Biochemist: This site mixes oily side chains with charged ones across helix, strand and loop. How can a nanobody cover the former without stripping water from the latter and leaving them unpaired? The target is a CRM domain-containing protein from Actinomycetota.

The target sequence: MAKGKAFKLIPQPLPTRMRSSLYREIVTEFIQSGMQSALVADTERKPATLVQGLRKVLKAQGHTDIKVVQRHSDVYLVKE

The starting nanobody: QVQLAESGGGLVQPGGSLRLSCSASGGIFVIYEVGWYRQAPGKQRELVASIRINERGTTNYADSVKGRFTISRDNVEKRVYLEMNNLKPEDTAVYYCNAKGYKRDYWGQGTQVTVSS

Here is the predicted structure of the unmutated complex.
Amino acid sequence: MAKGKAFKLIPQPLPTRMRSSLYREIVTEFIQSGMQSALVADTERKPATLVQGLRKVLKAQGHTDIKVVQRHSDVYLVKE
Amino acid sequence: QVQLAESGGGLVQPGGSLRLSCSASGGIFVIYEVGWYRQAPGKQRELVASIRINERGTTNYADSVKGRFTISRDNVEKRVYLEMNNLKPEDTAVYYCNAKGYKRDYWGQGTQVTVSS
Repeated sequence: MAKGKAFKLIPQPLPTRMRSSLYREIVTEFIQSGMQSALVADTERKPATLVQGLRKVLKAQGHTDIKVVQRHSDVYLVKE
Repeated sequence: QVQLAESGGGLVQPGGSLRLSCSASGGIFVIYEVGWYRQAPGKQRELVASIRINERGTTNYADSVKGRFTISRDNVEKRVYLEMNNLKPEDTAVYYCNAKGYKRDYWGQGTQVTVSS
């Protein structure tokens, strides 16, 4: 970025509201895909945080046929 | 954004072994299959091995590598491996890690594997 004006990117965690938006997008993508199961890969968050966020979205949207399953450090969405 | 990175390539003599590794960085994404592809000079990119992300962990191998290559996934380390044994000159190629999602596939930059005397 060699321009006349420079700016700095300051690393910071995603705000809570943006995290909720990302989880909603992930759930929507899973549903639209028609997949029976898929891995939710998250390079930044602990599995427990991801599980809680995904379950919260599923509950809020009324998706009782989709479960969040954790196996060790892996988090899955599974359609039942 | 989300990036895949390969490692473990290099120069090896025929009959030798290499272990390729793939990791992800840069975000959150949904995938249903991970695998390895390769492309030799002048050839089309071809599937080498894949794992379906399901309860059974169904694997698929190209006929040319069956019995010599093993794909595996380590859910603790969040890595996908390709163990390559009894390597032959025809295995020489750039090897790419791939993860398949609904909206897009994710690809690494590739790692060169060269099997030569």

Structural biologist: Every structure and outcome here is a computed prediction, with no assay behind it. Numbering runs sequentially along each chain, and all mutations are in the binder. Each trial faces the incumbent, the best design so far. That is initially the starting nanobody, which has no reliable placement on the target.

Biochemist: What's the verdict on tyrosine in place of Phe29 in CDR1, with phenylalanine in place of Ile53 in CDR2?

Structural biologist: Neutral, with predicted binding about unchanged. An added hydroxyl and a new aromatic ring leave the placement uncertain, so the incumbent stays.

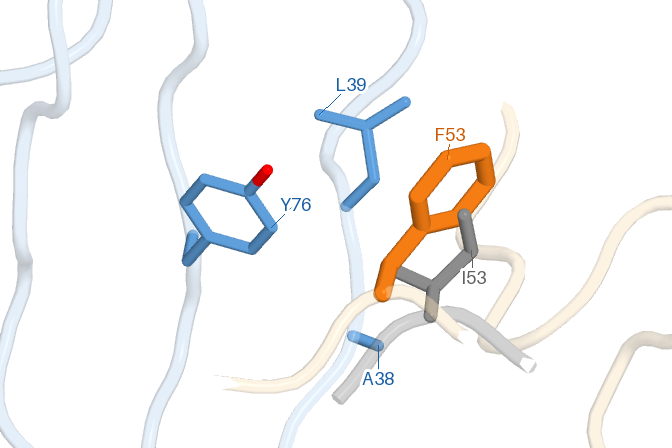
Phenylalanine in place of Ile53, with the old side chain gray, the new one orange, and target Ala38, Leu39 and Tyr76 blue. The close-ups each come from a single predicted structure, whose polar contacts are dashed; the discussion ignores those that don't recur across predictions.

Biochemist: Can proline in place of Phe29 out-bind the incumbent?

Structural biologist: No, it falls short in the prediction. Proline removes a ring and a backbone NH, but neither design docks reliably enough for contacts to explain the loss.

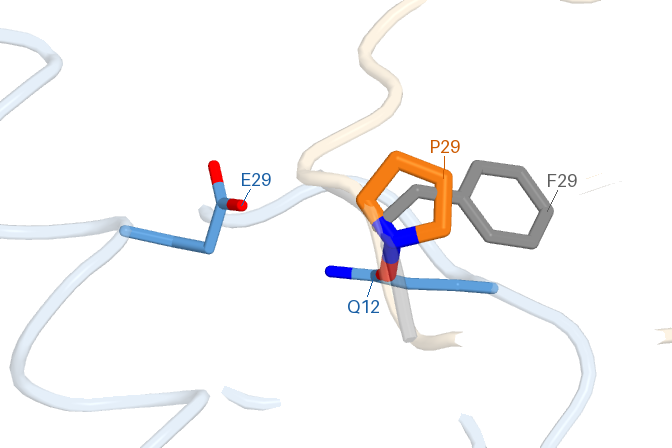
Proline in place of Phe29, with target Gln12 and Glu29, the old binder overlaid on the new pose.

Biochemist: Should proline in place of Glu55, in CDR2, be avoided?

Structural biologist: Not necessarily; it's predicted to be about neutral. Trading a charge for rigidity leaves the docking unresolved, and the incumbent stands.

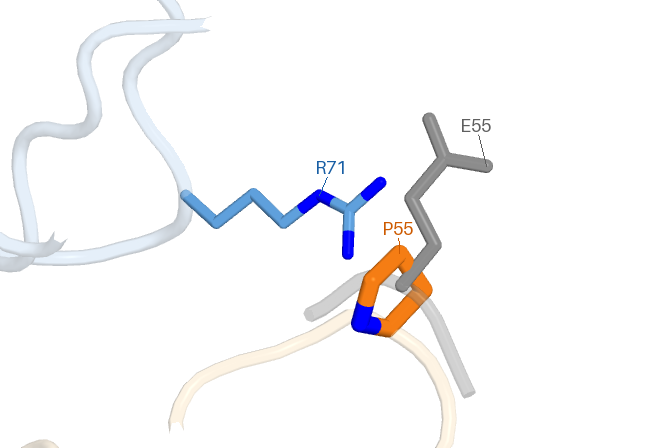
Proline in place of Glu55, with target Arg71.

Biochemist: Take aspartate in place of Gly27 with glycine in place of Phe29. Is that better, worse or the same?

Structural biologist: Worse, by prediction. CDR1 gains a charge and loses a ring, but without a trustworthy pose I can't say which matters.

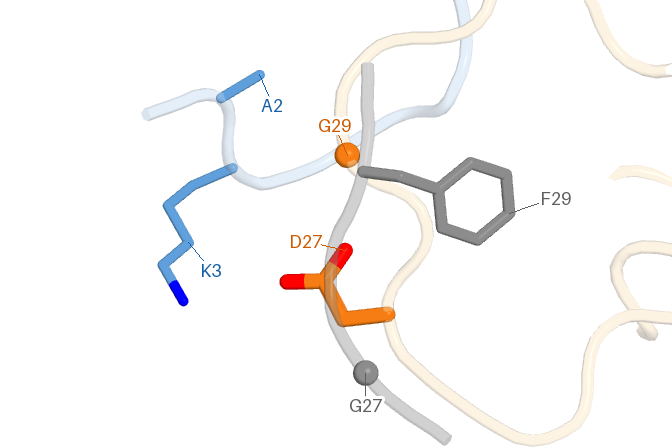
Aspartate in place of Gly27 and glycine in place of Phe29, with target Ala2 and Lys3, the old binder overlaid on the new pose.

Biochemist: Which way does methionine in place of Ile53 shift affinity?

Structural biologist: Upward; predicted affinity rises, and this becomes the incumbent. A credible pose appears, with Met53 lying against target Leu39 and making a backbone hydrogen bond to target Ser37. An unbranched, flexible side chain may settle against this strand more easily than isoleucine does.

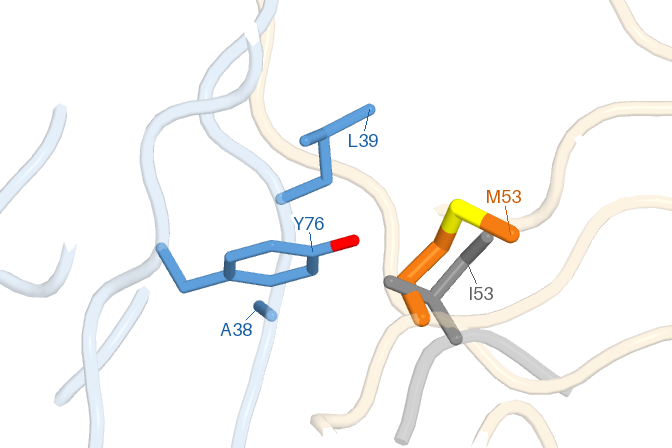
Methionine in place of Ile53, with target Ala38, Leu39 and Tyr76.

Biochemist: How does arginine in place of Ile28, in CDR1, alter recognition?

Structural biologist: Predicted recognition worsens sharply. Ile28 sits against target Tyr23, Ile26, Val40 and Asp42, and with arginine the pose becomes uncertain. This version of the interface may be unable to accommodate a charge in that largely oily patch.

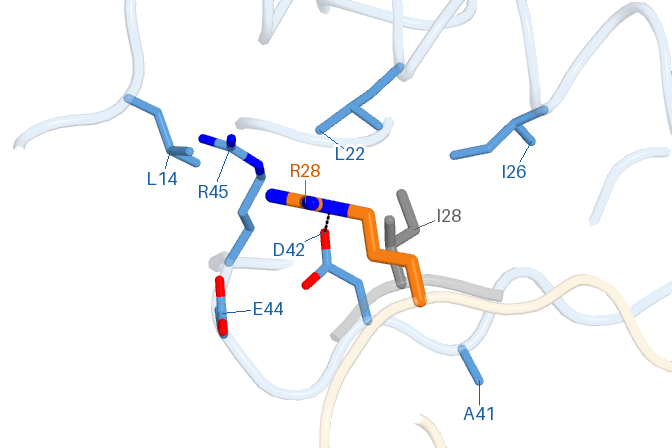
Arginine in place of Ile28, with target residues including Leu22, Ile26 and Asp42.

Biochemist: What's the verdict on valine in place of Met53 with glutamine in place of Tyr102, in CDR3?

Structural biologist: Unfavourable, with weaker predicted binding and no dependable pose. Valine shortens the side chain that meets target Leu39, while glutamine removes the ring resting on target Glu29, Gln32 and Ser33. Either could be responsible.

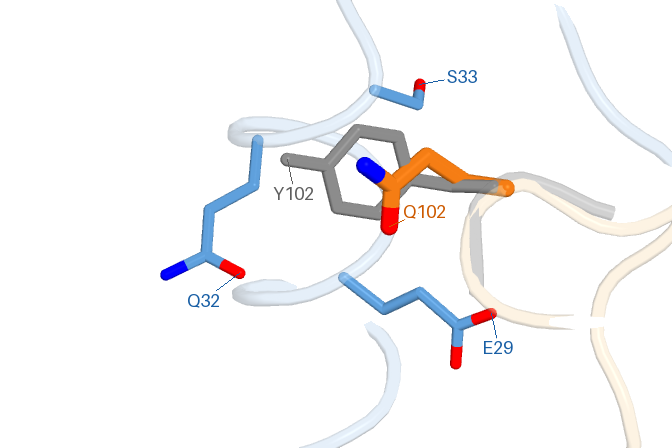
Glutamine in place of Tyr102, with target Glu29, Gln32 and Ser33.

Biochemist: Can aspartate in place of Gly27, on its own, beat the incumbent?

Structural biologist: No, predicted binding falls. The Gly27 backbone hydrogen-bonds to target Thr43, and the variant loses its clear placement. A carboxylate may be unwelcome beside this acidic target loop.

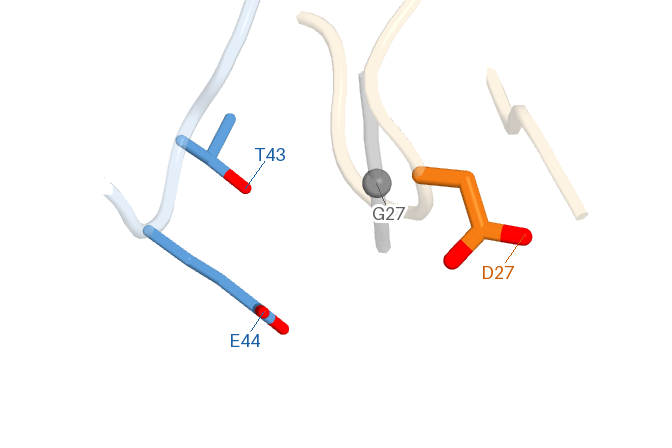
Aspartate in place of Gly27, with target Thr43 and Glu44.

Biochemist: Should serine in place of Val30, with isoleucine in place of Asn54, be avoided?

Structural biologist: Yes, predicted binding drops steeply and the docking becomes unreliable. Val30 in CDR1 leans on target Ile26 and Glu29, whereas Asn54 in CDR2 only grazes target Ser37 and Tyr76. I suspect the lost nonpolar contact at 30, though the pair can't establish that.

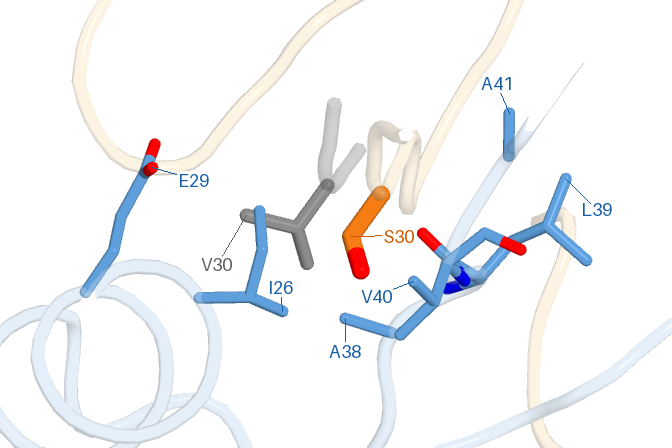
Serine in place of Val30, overlaid on the earlier pose, with target Ile26, Glu29 and Val40.

Biochemist: Is tryptophan in place of Ile28, with methionine in place of Val30, better, worse or the same?

Structural biologist: Much worse in the prediction, with no settled pose. Both original residues touch target Ile26, so enlarging them together may crowd the helix. Neither can be blamed individually.

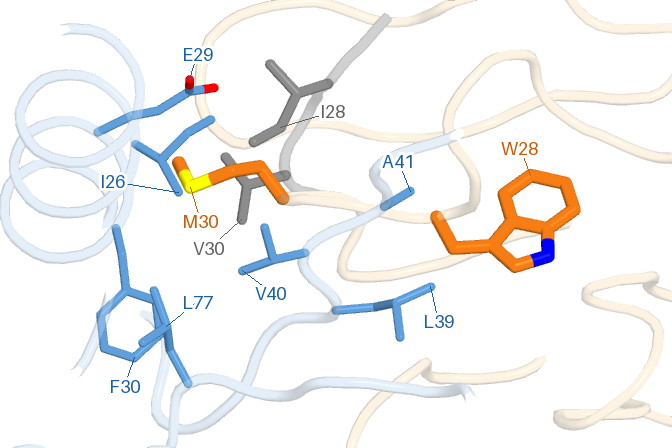
Tryptophan in place of Ile28 and methionine in place of Val30, overlaid on the earlier pose, with target Ile26, Phe30 and Val40.

Biochemist: In which direction does isoleucine in place of Gly27 move affinity?

Structural biologist: Downward; predicted affinity drops, and the pose that pairs Gly27 with target Thr43 is no longer secure. Since uncharged isoleucine also loses, shape or backbone preference may matter here.

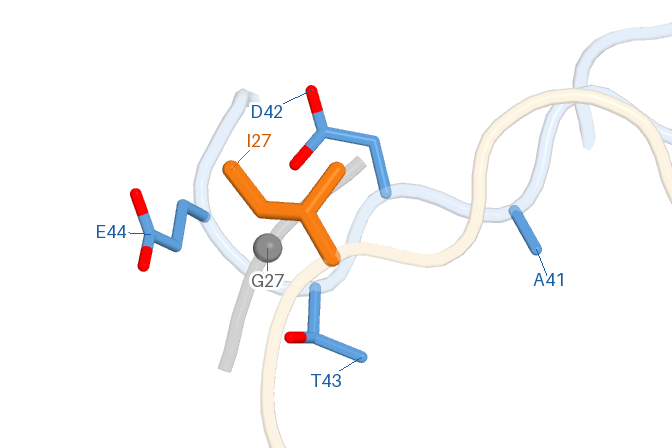
Isoleucine in place of Gly27, with target Ala41, Asp42, Thr43 and Glu44.

Biochemist: What does glycine in place of Val30 do to recognition?

Structural biologist: Modelled recognition worsens greatly, and the placement becomes doubtful. Glycine has no side chain to offer target Ile26 and Glu29, and it loosens the backbone. This single mutation suggests that position 30 needs nonpolar bulk.

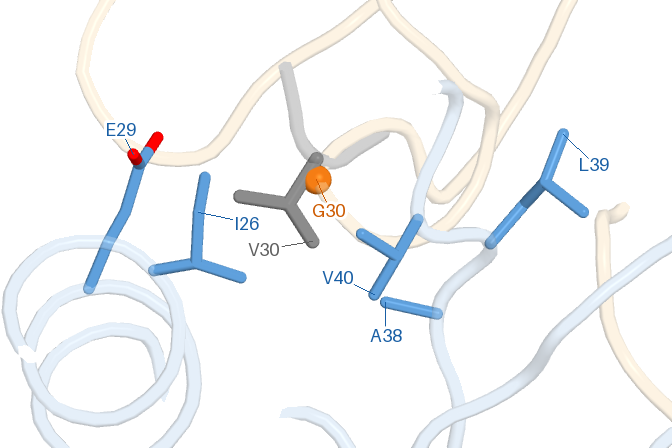
Glycine in place of Val30, overlaid on the earlier pose, with target Ile26, Glu29 and Val40.

Biochemist: What's the verdict on tyrosine in place of Glu55 with arginine in place of Tyr102?

Structural biologist: Strongly unfavourable for predicted binding, and no reliable pose remains. The pair removes both Glu55's salt bridge to target Arg71 and Tyr102's ring against the target helix. Their separate costs are unknown.

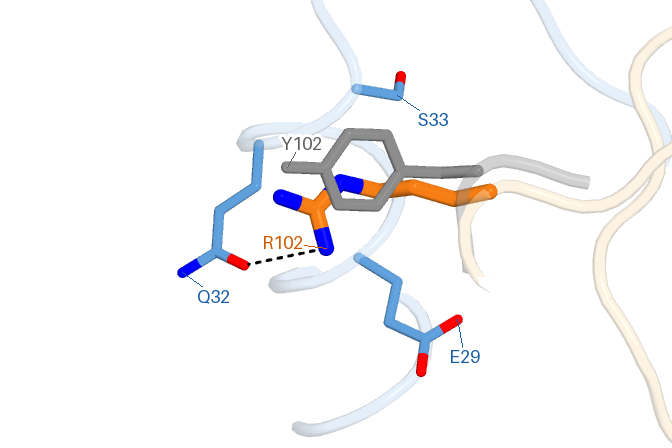
Arginine in place of Tyr102, with target Glu29, Gln32 and Ser33.

Biochemist: Can leucine in place of Val30 out-bind the incumbent?

Structural biologist: Yes, it's predicted to, and it takes over. Leu30 keeps valine's contacts with target Ile26 and Glu29 and also reaches target Phe30, Ala38 and Val40. The extra carbon seems to fill a hydrophobic recess between helix and strand. The binder's framework Val76 also gains a backbone hydrogen bond to target Ser73.

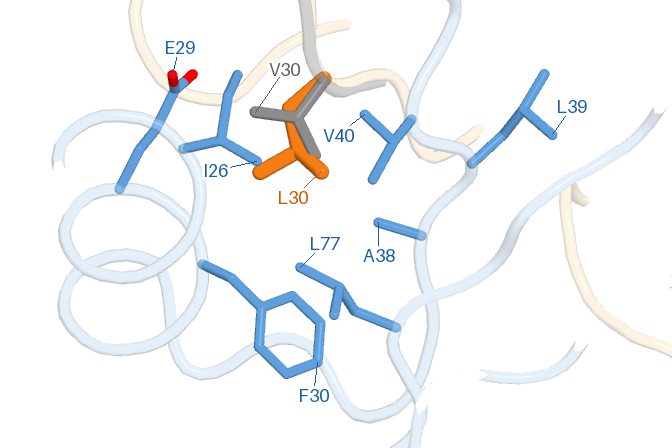
Leucine in place of Val30, with target Ile26, Glu29, Phe30, Ala38 and Val40.

Biochemist: Should phenylalanine in place of Tyr32, in CDR1, with proline in place of Glu55, be avoided?

Structural biologist: No, the pair greatly boosts predicted binding and becomes the incumbent. Tyr32 touches only target Met35, while Phe32, lacking the hydroxyl, adds target Ser33 and Ala38. Pro55 gives up the salt bridge to target Arg71 and nestles against target Val69, Tyr76 and Val78.

Elsewhere, binder Ile31 gains contact with target Ala41, and binder Tyr102 hydrogen-bonds to target Gln32, while some backbone bonds to target Thr43 and Ser73 disappear. Better nonpolar packing plausibly outweighs those losses, but I can't divide the credit. Proline's earlier neutral result comes from a design with no clear pose.

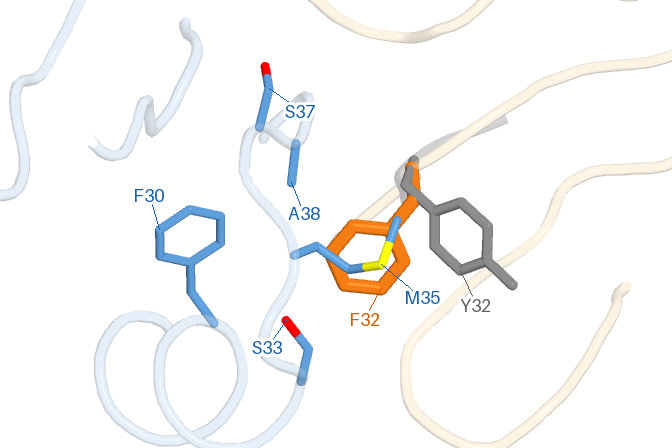
Phenylalanine in place of Tyr32, with target Ser33, Met35 and Ala38.

Biochemist: Is aspartate in place of Phe32 better, worse or the same?

Structural biologist: Worse, as modelled. Asp32 still meets target Met35 but loses target Ser33 and Ala38, and binder Tyr102 loses its hydrogen bond to target Gln32. A small carboxylate probably covers this uncharged surface poorly.

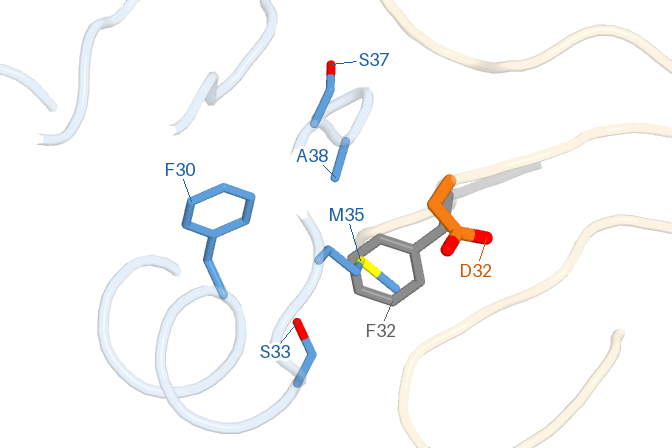
Aspartate in place of Phe32, with target Ser33, Met35 and Ala38.

Biochemist: On this incumbent, which way does arginine in place of Ile28 shift affinity?

Structural biologist: Neither way; predicted affinity is about unchanged, so isoleucine stays. Arg28 retains contact with target Leu22 and Ile26 and leaves target Val40. It adds a salt bridge to target Glu25, contact with Thr43 and a backbone bond with Asp42. Meanwhile, binder Ile31 loses its packing on target Leu39 and Ala41, and binder Lys78 its hydrogen bond to target Asp42. The exchanges appear to cancel. Set beside its earlier steep loss, this shows how a mutation's effect depends on the surrounding design.

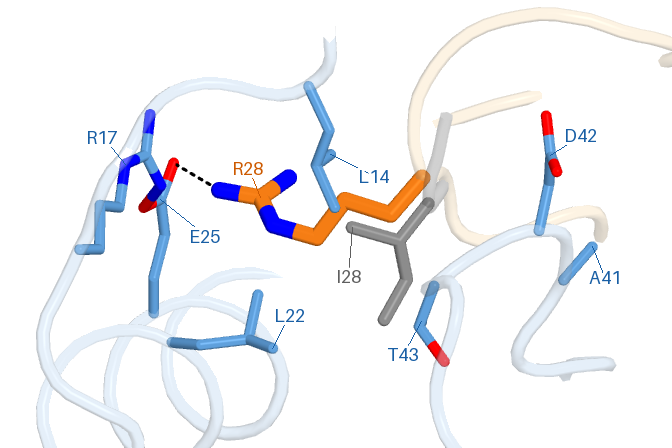
Arginine in place of Ile28, with target Leu22, Glu25, Asp42 and Thr43, the old binder overlaid on the new pose.

Biochemist: How does proline in place of Gly27, with threonine in place of Ile31, alter recognition?

Structural biologist: Predicted recognition improves, giving a new incumbent. Pro27 loses glycine's backbone bond with target Thr43 and only brushes target Ala41. Thr31 keeps the backbone bond and packing with target Leu39 but lets go of Ala41. Binder Pro55 gains contact with target Arg71, while binder Leu30 and Phe32 lose target Ala38, and Phe32 also loses target Ser33.

These contacts don't readily explain the gain. Proline may stiffen CDR1 usefully, and threonine suits a strand conformation, but neither is tested alone.

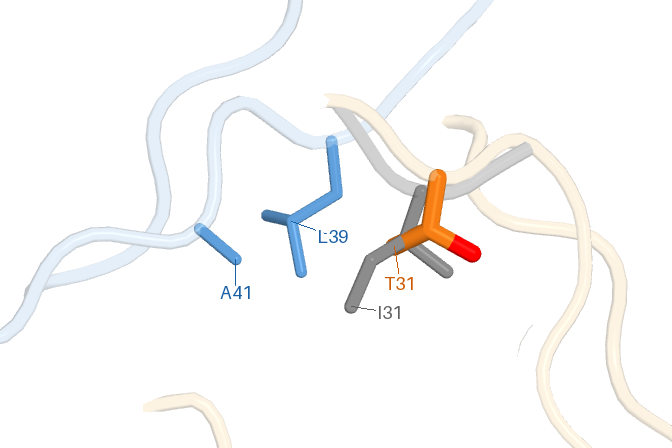
Threonine in place of Ile31, with target Leu39 and Ala41.

Biochemist: What's the verdict on tryptophan in place of Thr31?

Structural biologist: Strongly unfavourable, with much weaker predicted binding. Trp31 keeps the backbone bond with target Leu39 but no longer packs against it. Binder Leu30 and Phe32 recover the contacts they just lost, yet binder Ile28, Phe29 and Asn75 lose target Val40, Ala41 and His72, respectively. The bulky ring probably nudges the loop out of its fit.

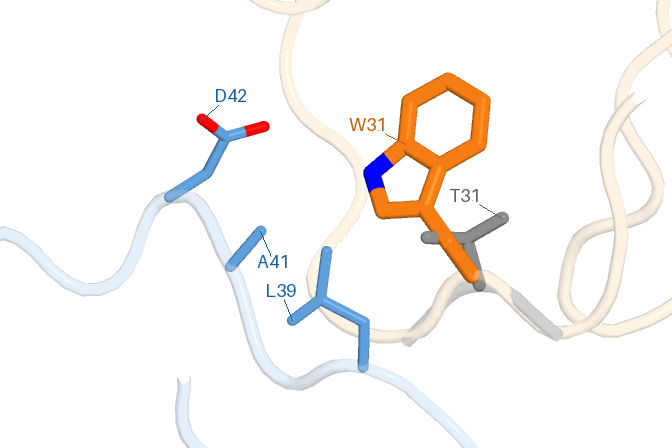
Tryptophan in place of Thr31, with target Leu39, Ala41 and Asp42.

Biochemist: Which design comes out best overall?

Structural biologist: The one carrying Pro27, Leu30, Thr31, Phe32, Met53 and Pro55. It is predicted to bind far better than the start, with a confidently modelled interface.

Its sequence: QVQLAESGGGLVQPGGSLRLSCSASGPIFLTFEVGWYRQAPGKQRELVASIRMNPRGTTNYADSVKGRFTISRDNVEKRVYLEMNNLKPEDTAVYYCNAKGYKRDYWGQGTQVTVSS

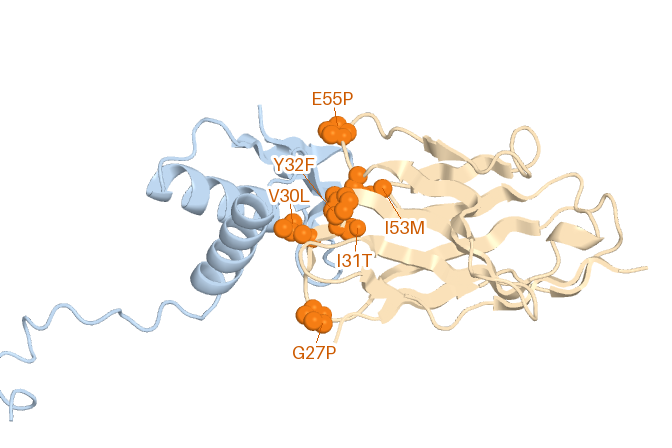
The whole final complex, with the target pale blue, the binder pale orange and side chains that differ from the start as orange spheres.

Biochemist: So what does this target want from a binder?

Structural biologist: The predictions favor a CDR1 that runs along the target's strand, with binder Phe29 and Thr31 pairing backbone to backbone with target Ala41 and Leu39. Binder Ile28 and Leu30 supply aliphatic side chains to the patch around target Ile26 and Val40. Position 31 suits a compact residue, and 32 an aromatic ring against target Met35.

In CDR2, they favor flexible methionine at 53 against target Ala38 and Leu39. Proline at 55, against target Val69, Arg71, Tyr76 and Val78, is supported only as part of a pair, as is proline at 27. Binder Tyr102 covers the target helix, and both variants replacing it lose ground, though each carries another mutation. The framework contributes too: binder Arg73 forms a salt bridge with target Asp74, while binder Asn75, Val76 and Lys78 meet the loop around target His72 and Ser73.

The predictions argue against aspartate or isoleucine at 27, proline at 29, glycine at 30, tryptophan at 31 and aspartate at 32. Arginine at 28 at best breaks even, despite its salt bridge. Overall, they favor backbone pairing flanked by closely fitted nonpolar side chains.